Side-chain replacements in a minibinder against ThiS

The starting design was a helical minibinder of 74 residues, modelled against the sulfur carrier protein ThiS from Bacillota. All structures and binding outcomes here were computed, and none was measured.

Target sequence: MIKVNGHDVEWVEGLTVAALLEKLSKDDRFTYAINSTTTVMINREVIPRNDYPVRLLQEGDVILLYPQLMGG

Starting binder sequence: SEEARAINAVIRYGAEYVQGGEPDLDKLAERLAKRENPEEILEKALRFFERQFSEEEVEKFKEFIEELRKKLAQ

The binder's first helix lay along the target's last strand and C-terminal tail. Binder Ile7, Ile11 and Ala15 covered target Tyr66 and Leu69, while binder Asn8 hydrogen-bonded to the Leu69 backbone. At the helix's far end, binder Gln19 bonded to the backbone of target Met41, Arg44 and Val62. From helix 3 onward, binder Phe48 rested on target Pro67 and Leu69, Gln52 on Tyr32, and Phe53 on Asn5 and Leu64. Binder Ser54 formed a main-chain hydrogen bond with target Asn5.

Each mutant was built from and compared with the parent sequence, meaning the best design up to that point.

Mutant 1. Versus the parent sequence, A4L/Q19D/Q52M was predicted to bind better. Binder Met52, on helix 3, kept the glutamine's contacts with target Asn5 and Tyr32 and added Ala33, Tyr66 and Pro67. A flexible, nonpolar side chain plausibly suited this largely hydrophobic patch. Binder Leu4 touched target Gly71, as alanine had, and the shorter Asp19 retained only the Arg44 bond of the glutamine's three. Met52 seemed the likeliest contributor, although it was not tested alone. All three replacements were carried forward.

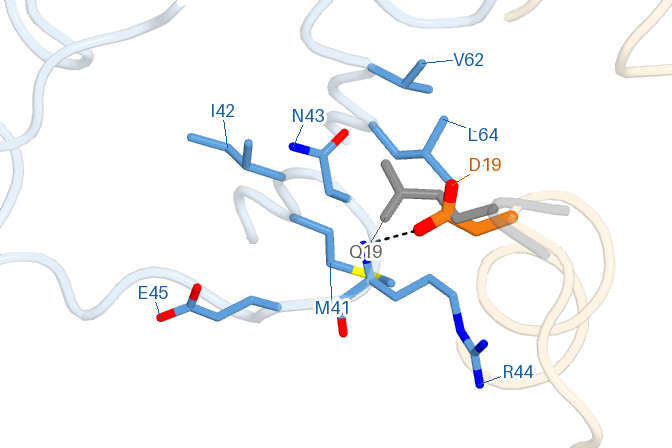
Binder Q19D near target Met41, Arg44, Val62 and Leu64, with the old side chain gray, the new one orange and target residues blue. Dashes in these pictures mark polar contacts in a single prediction; the text counts only contacts that most of the models share.

Mutant 2. For G20Q/R51I/F53N, predicted affinity relative to the parent fell sharply. No reliable complex emerged, so new contacts could not be read. In the parent, binder Arg51 lay against target Tyr32, Phe53 covered Asn5 and Leu64, and Gly20 only grazed Arg44. A small polar asparagine would probably cover Leu64 poorly, but any of the three replacements could have contributed. The parent was kept.

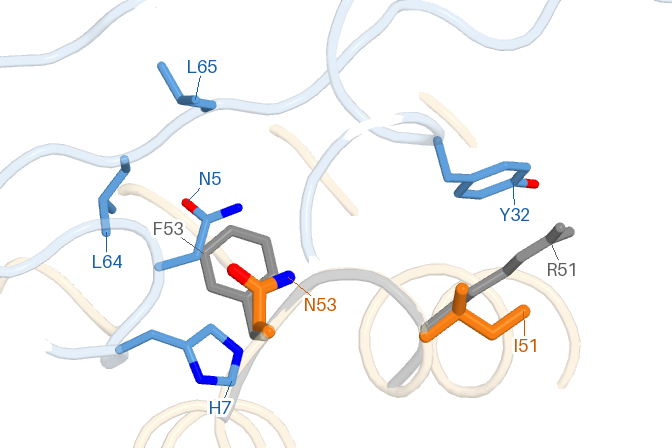
Binder F53N and R51I, overlaid on the parent's pose, near target Asn5, Tyr32 and Leu64.

Mutant 3. With L4Q/N8H/G20T/F48M, expected binding was much weaker than the parent's. The binder found no dependable placement. Binder Asn8 had bonded to the backbone of target Leu69, and Phe48 had spanned Tyr32, Pro67 and Leu69. Histidine may have missed the amide's bonding geometry, and methionine lacked the flat ring. The effects of Gln4 and Thr20 could not be separated from these, and nothing was retained.

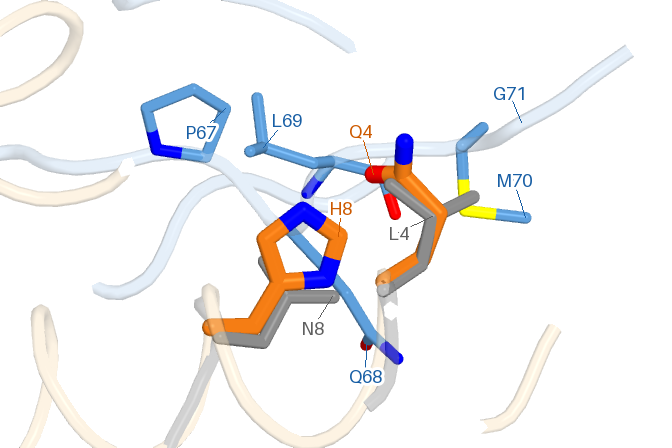
Binder N8H and L4Q, overlaid on the parent's pose, beside target Pro67 through Gly71.

Mutant 4. Against the parent, L4Y/A15I was predicted to bind far worse. The model could not settle on a complex. Both replacements enlarged side chains on helix 1, where binder Leu4 had met target Gly71 and Ala15 had met Tyr66. Crowding was a reasonable guess, particularly with a branched isoleucine facing the tyrosine ring. Both were dropped.

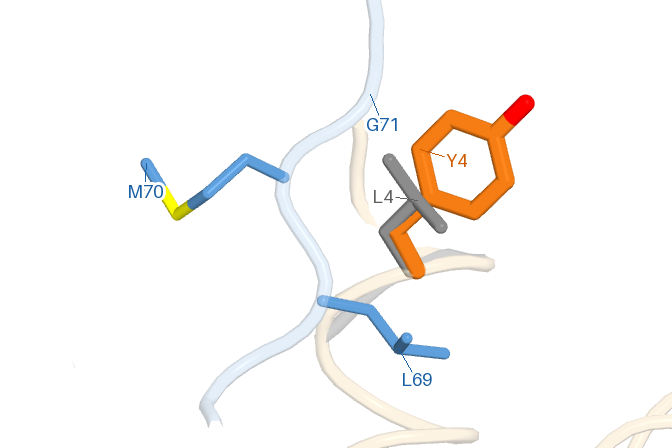
Binder L4Y, overlaid on the parent's pose, next to target Leu69, Met70 and Gly71.

Mutant 5. For F48V/F53H/E57Y, modelled affinity dropped well below the parent's. The docking was too uncertain to interpret. Two binder phenylalanines that had covered nonpolar target surface were exchanged at once, one for a smaller side chain and one for a more polar ring. Any effect of Tyr57, replacing a glutamate beside target Gly6, was obscured. The parent stood.

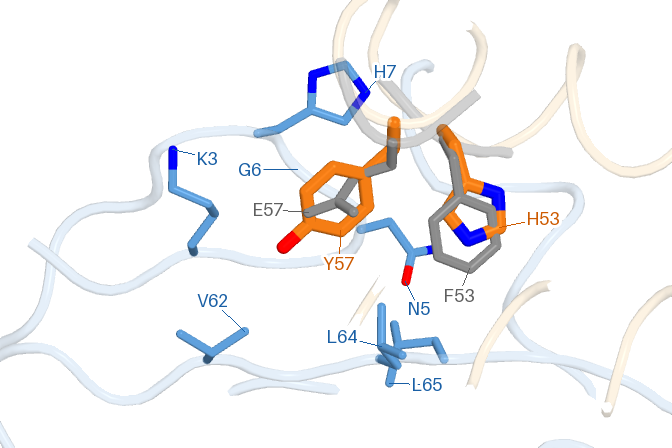
Binder F53H and E57Y near target Asn5, Gly6, Val62 and Leu64.

Mutant 6. We expected I11L/F53Q to bind much more weakly than the parent. It produced no trustworthy arrangement. Binder Ile11 had packed against target Tyr66 and Leu69, and leucine preserved its hydrophobicity while changing its shape. Gln53 put a polar group where a ring had covered target Leu64, perhaps the more disruptive change. Neither was kept.

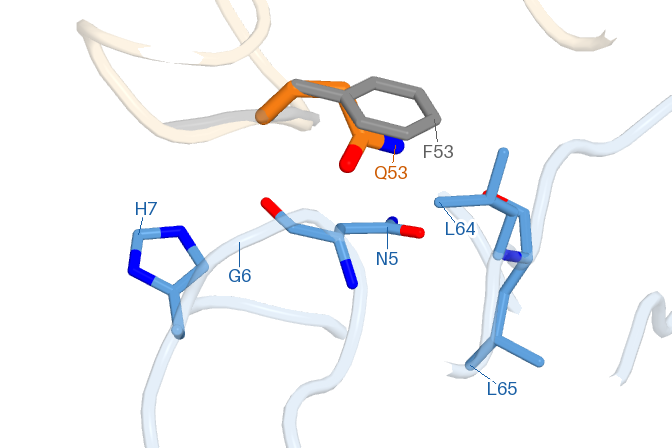
Binder F53Q, overlaid on the parent's pose, near target Asn5 and Leu64.

Mutant 7. Compared with the parent, N8R/G21S/F48S was predicted to bind far worse. Its position on the target was unresolved. Arginine was probably too long to reproduce binder Asn8's bond to the target Leu69 backbone, and serine too small to fill Phe48's space. Binder Gly21 had only brushed target Arg44. The mutant was set aside.

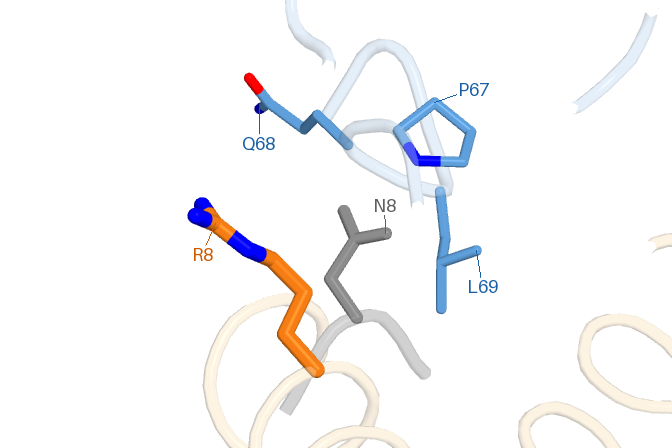
Binder N8R beside target Pro67, Gln68 and Leu69.

Mutant 8. For I41V/E57Y, predicted affinity rose substantially over the parent's. On helix 4, binder Glu57 had touched only target Gly6, whereas Tyr57 lay across Asn5, Gly6 and Leu64. The ring apparently extended the nonpolar cover beside binder Phe53. Binder position 41 made no lasting target contact with either side chain, so tyrosine was the likelier cause, although an internal effect of valine remained possible. This suggested that Tyr57 had not been the problem in mutant 5. Both replacements entered the parent.

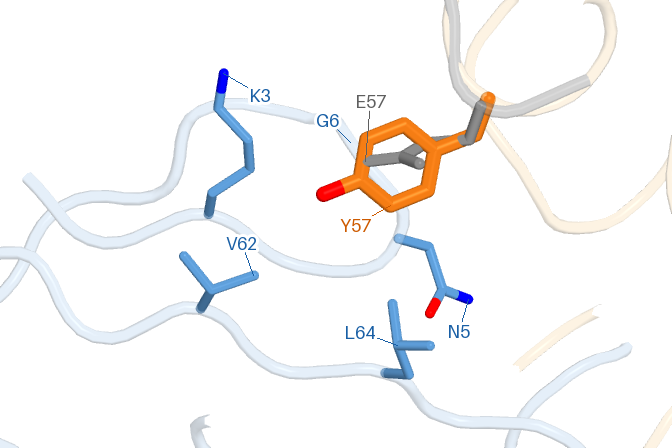
Binder E57Y near target Asn5, Gly6 and Leu64.

Mutant 9. Binding of N8E/A15L/F53T was expected to be far weaker than that of the new parent. No convincing complex formed. Unlike binder Asn8, glutamate could not donate a side-chain hydrogen bond to a backbone carbonyl. Leu15 added bulk facing target Tyr66, and Thr53 removed a ring that now touched target Asn5 and Tyr66. Each was a plausible liability, and all were discarded.

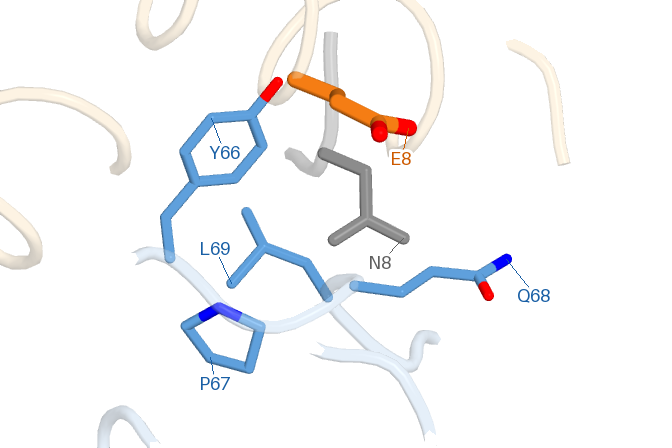
Binder N8E alongside target Tyr66 through Leu69.

Mutant 10. Versus the parent, A15S/R51K was predicted to bind worse. Binder Ser15 still touched target Tyr66. Lys51 still lay against target Tyr32 but lost the hydrogen bond that arginine had made to it. Since the positive charge was conserved, the shape and bonding reach of arginine's guanidinium group may have mattered, though a hydroxyl at position 15 could also have cost something. The parent was retained.

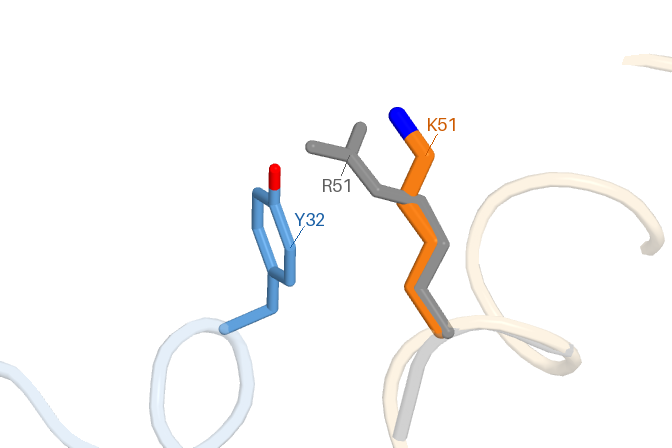
Binder R51K beside target Tyr32.

Mutant 11. For N8R/G20Q/M52A/F53L, computed affinity fell far below the parent's. The complex remained interpretable and showed losses at all four binder positions. Arg8 touched target Gln68 but gave up Leu69 and its backbone bond. Gln20 lost the main-chain bond that glycine had made to target Arg44, although neighbouring Asp19 gained one. Ala52 no longer reached target Ala33, Tyr66 or Pro67, and Leu53 lost Tyr66. The smaller side chains seemed to leave the hydrophobic centre underfilled. None was adopted.

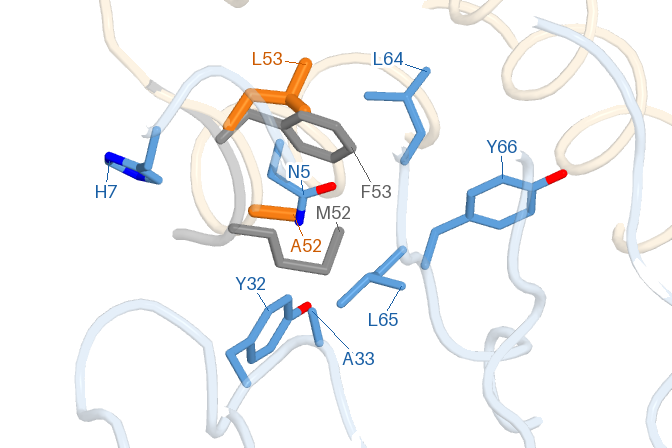
Binder M52A and F53L near target Asn5, Tyr32, Ala33 and Tyr66.

Mutant 12. We expected D19I/M52Q to bind far more weakly than the parent. Binder Ile19 gained a contact with target Val62 but lost the bond to the Arg44 backbone. Restoring glutamine at binder position 52 preserved most contacts there, except that with target Tyr66. This agreed with a preference for methionine, but the modest contact changes did not fully explain so large a drop. The parent was unchanged.

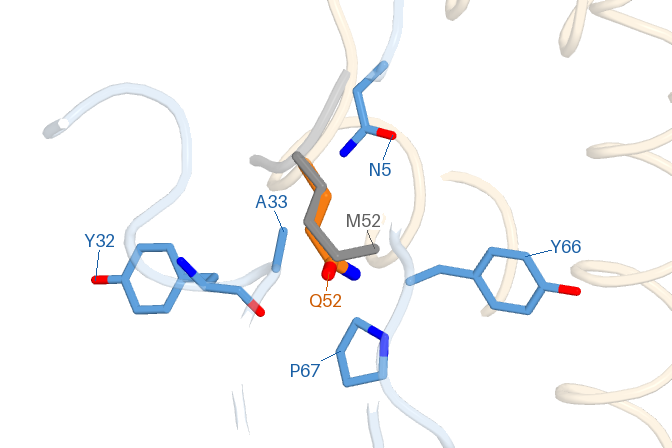
Binder M52Q among target Asn5, Tyr32, Ala33, Tyr66 and Pro67.

Mutant 13. Relative to the parent, R12L/F53Q was predicted to bind much worse. The binder could not be placed with confidence. Binder Arg12 had only skimmed target Tyr66, whereas Phe53 had packed against it and Asn5. Gln53 had now accompanied this result with two different partners, which pointed toward loss of the ring without proving it. Both replacements were rejected.

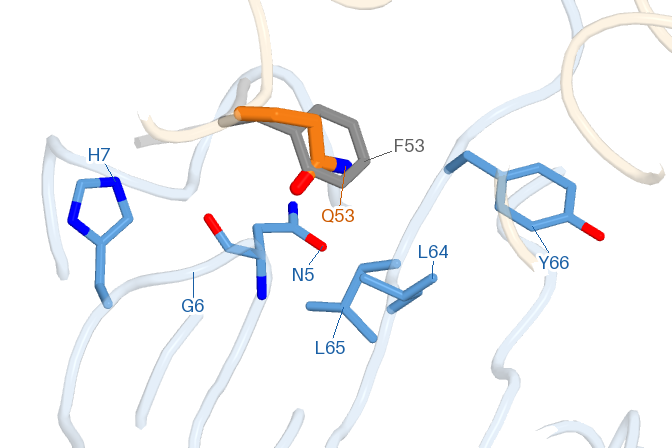
Binder F53Q near target Asn5, Leu64 and Tyr66.

Mutant 14. For I7W/A15K/D19L/F53L, predicted affinity declined steeply from the parent's. Binder Lys15 gained target Met41 and a hydrogen bond to Tyr66, while Trp7 stayed on Leu69 and Leu19 on Arg44 and Leu64. However, binder Asn8 lost its bond to the Leu69 backbone, and both Ile11 and Leu53 lost target Tyr66. The bulkier side chains may have shifted helix 1, trading established contacts for new ones. The parent stood.

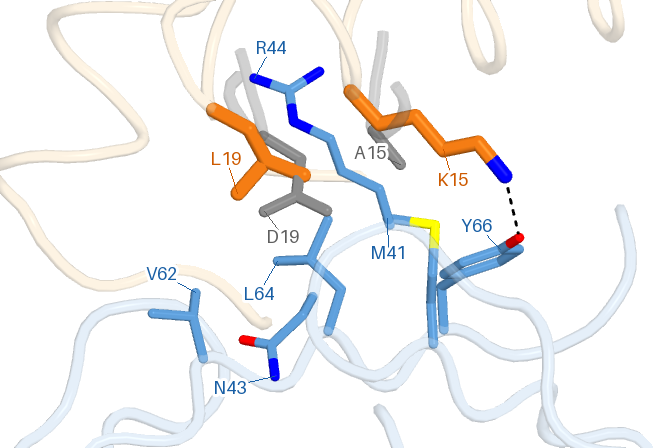
Binder D19L and A15K near target Met41, Arg44, Leu64 and Tyr66.

Mutant 15. With D19A/K27A/R35Q/F48H, expected binding was stronger than the parent's. Binder His48 kept the phenylalanine's contact with target Leu69 and added a hydrogen bond to Tyr32. Unlike the methionine, valine and serine tried there, it preserved a flat ring, now with a polar edge. Binder Ala19 gave up the bond to target Arg44 and made only glancing contact, so that bond was evidently dispensable in this combination. Binder positions 27 and 35 had no persistent target contact. His48 offered the clearest explanation, but it was not isolated, and all four were carried forward.

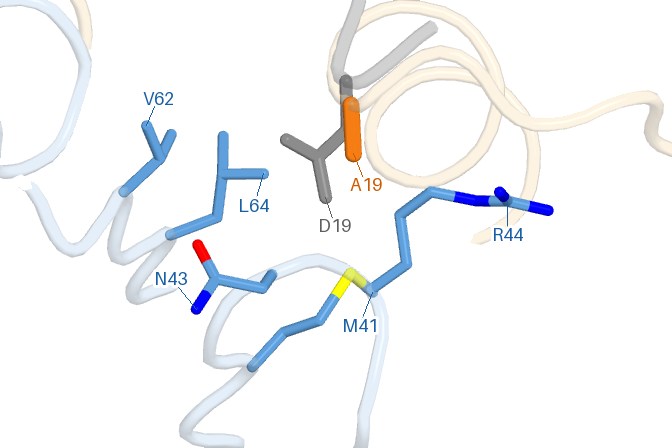
Binder D19A near target Met41, Arg44 and Leu64.

Mutant 16. Versus the parent, L4R/A19V/E56R was predicted to bind worse. Binder Arg4 kept leucine's contacts with target Leu69 and Met70, added Gly71, and bonded to the Met70 backbone. Val19 packed against target Arg44 and Leu64, while Arg56 lost the glutamate's faint contact with target Lys3. The contacts did not explain the decline, and the parent was kept.

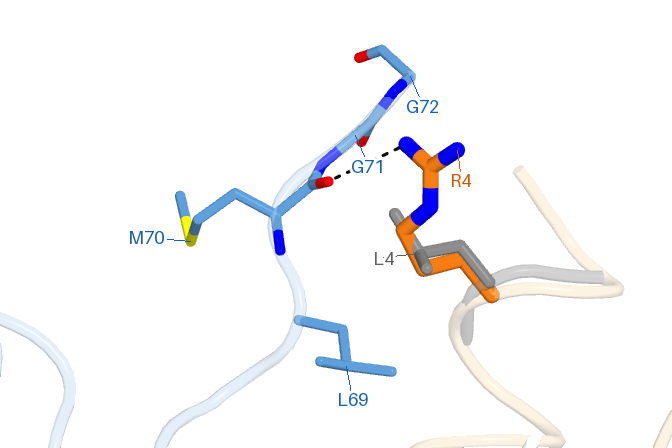
Binder L4R along target Leu69 through Gly72.

The best design overall was mutant 15, which was predicted to bind far better than the start, with a confidently modelled interface. It carried A4L, Q19A, K27A, R35Q, I41V, F48H, Q52M and E57Y.

Final binder sequence: SEELRAINAVIRYGAEYVAGGEPDLDALAERLAKQENPEEVLEKALRHFERMFSEEYVEKFKEFIEELRKKLAQ

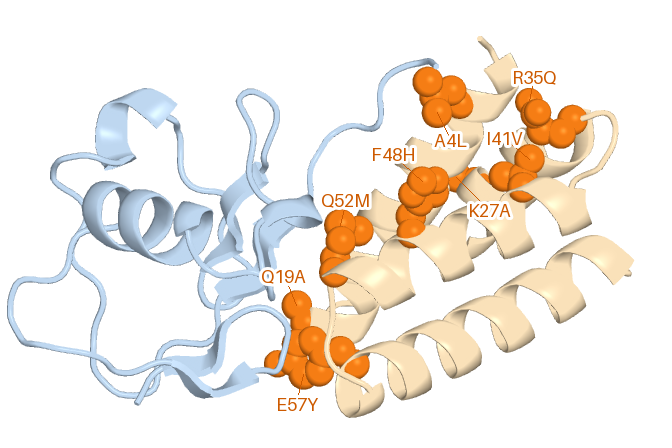
The final complex, with the target pale blue, the binder pale orange and side chains differing from the start as orange spheres.

The predictions favored a binder that covered target Leu64, Tyr66, Pro67 and Leu69 with well-fitted nonpolar side chains, anchored by hydrogen bonds to the backbone at Asn5 and Leu69. On binder helix 1, this meant leucine at 4, a short amide at 8, isoleucine at 11 and a small alanine at 15. Around target Tyr32, they favored a hydrogen-bonding ring at binder position 48, arginine at 51 and methionine at 52. Over target Asn5, Gly6 and Leu64, they favored binder Phe53 and Tyr57, flanking the main-chain bond from Ser54.

The changes to avoid were replacing binder Phe53 or Asn8, removing the ring at 48, shrinking 52, enlarging 15, and placing valine, isoleucine or leucine at 19. Every such mutant had weaker predicted binding, although each carried other replacements, so these preferences remained inferences.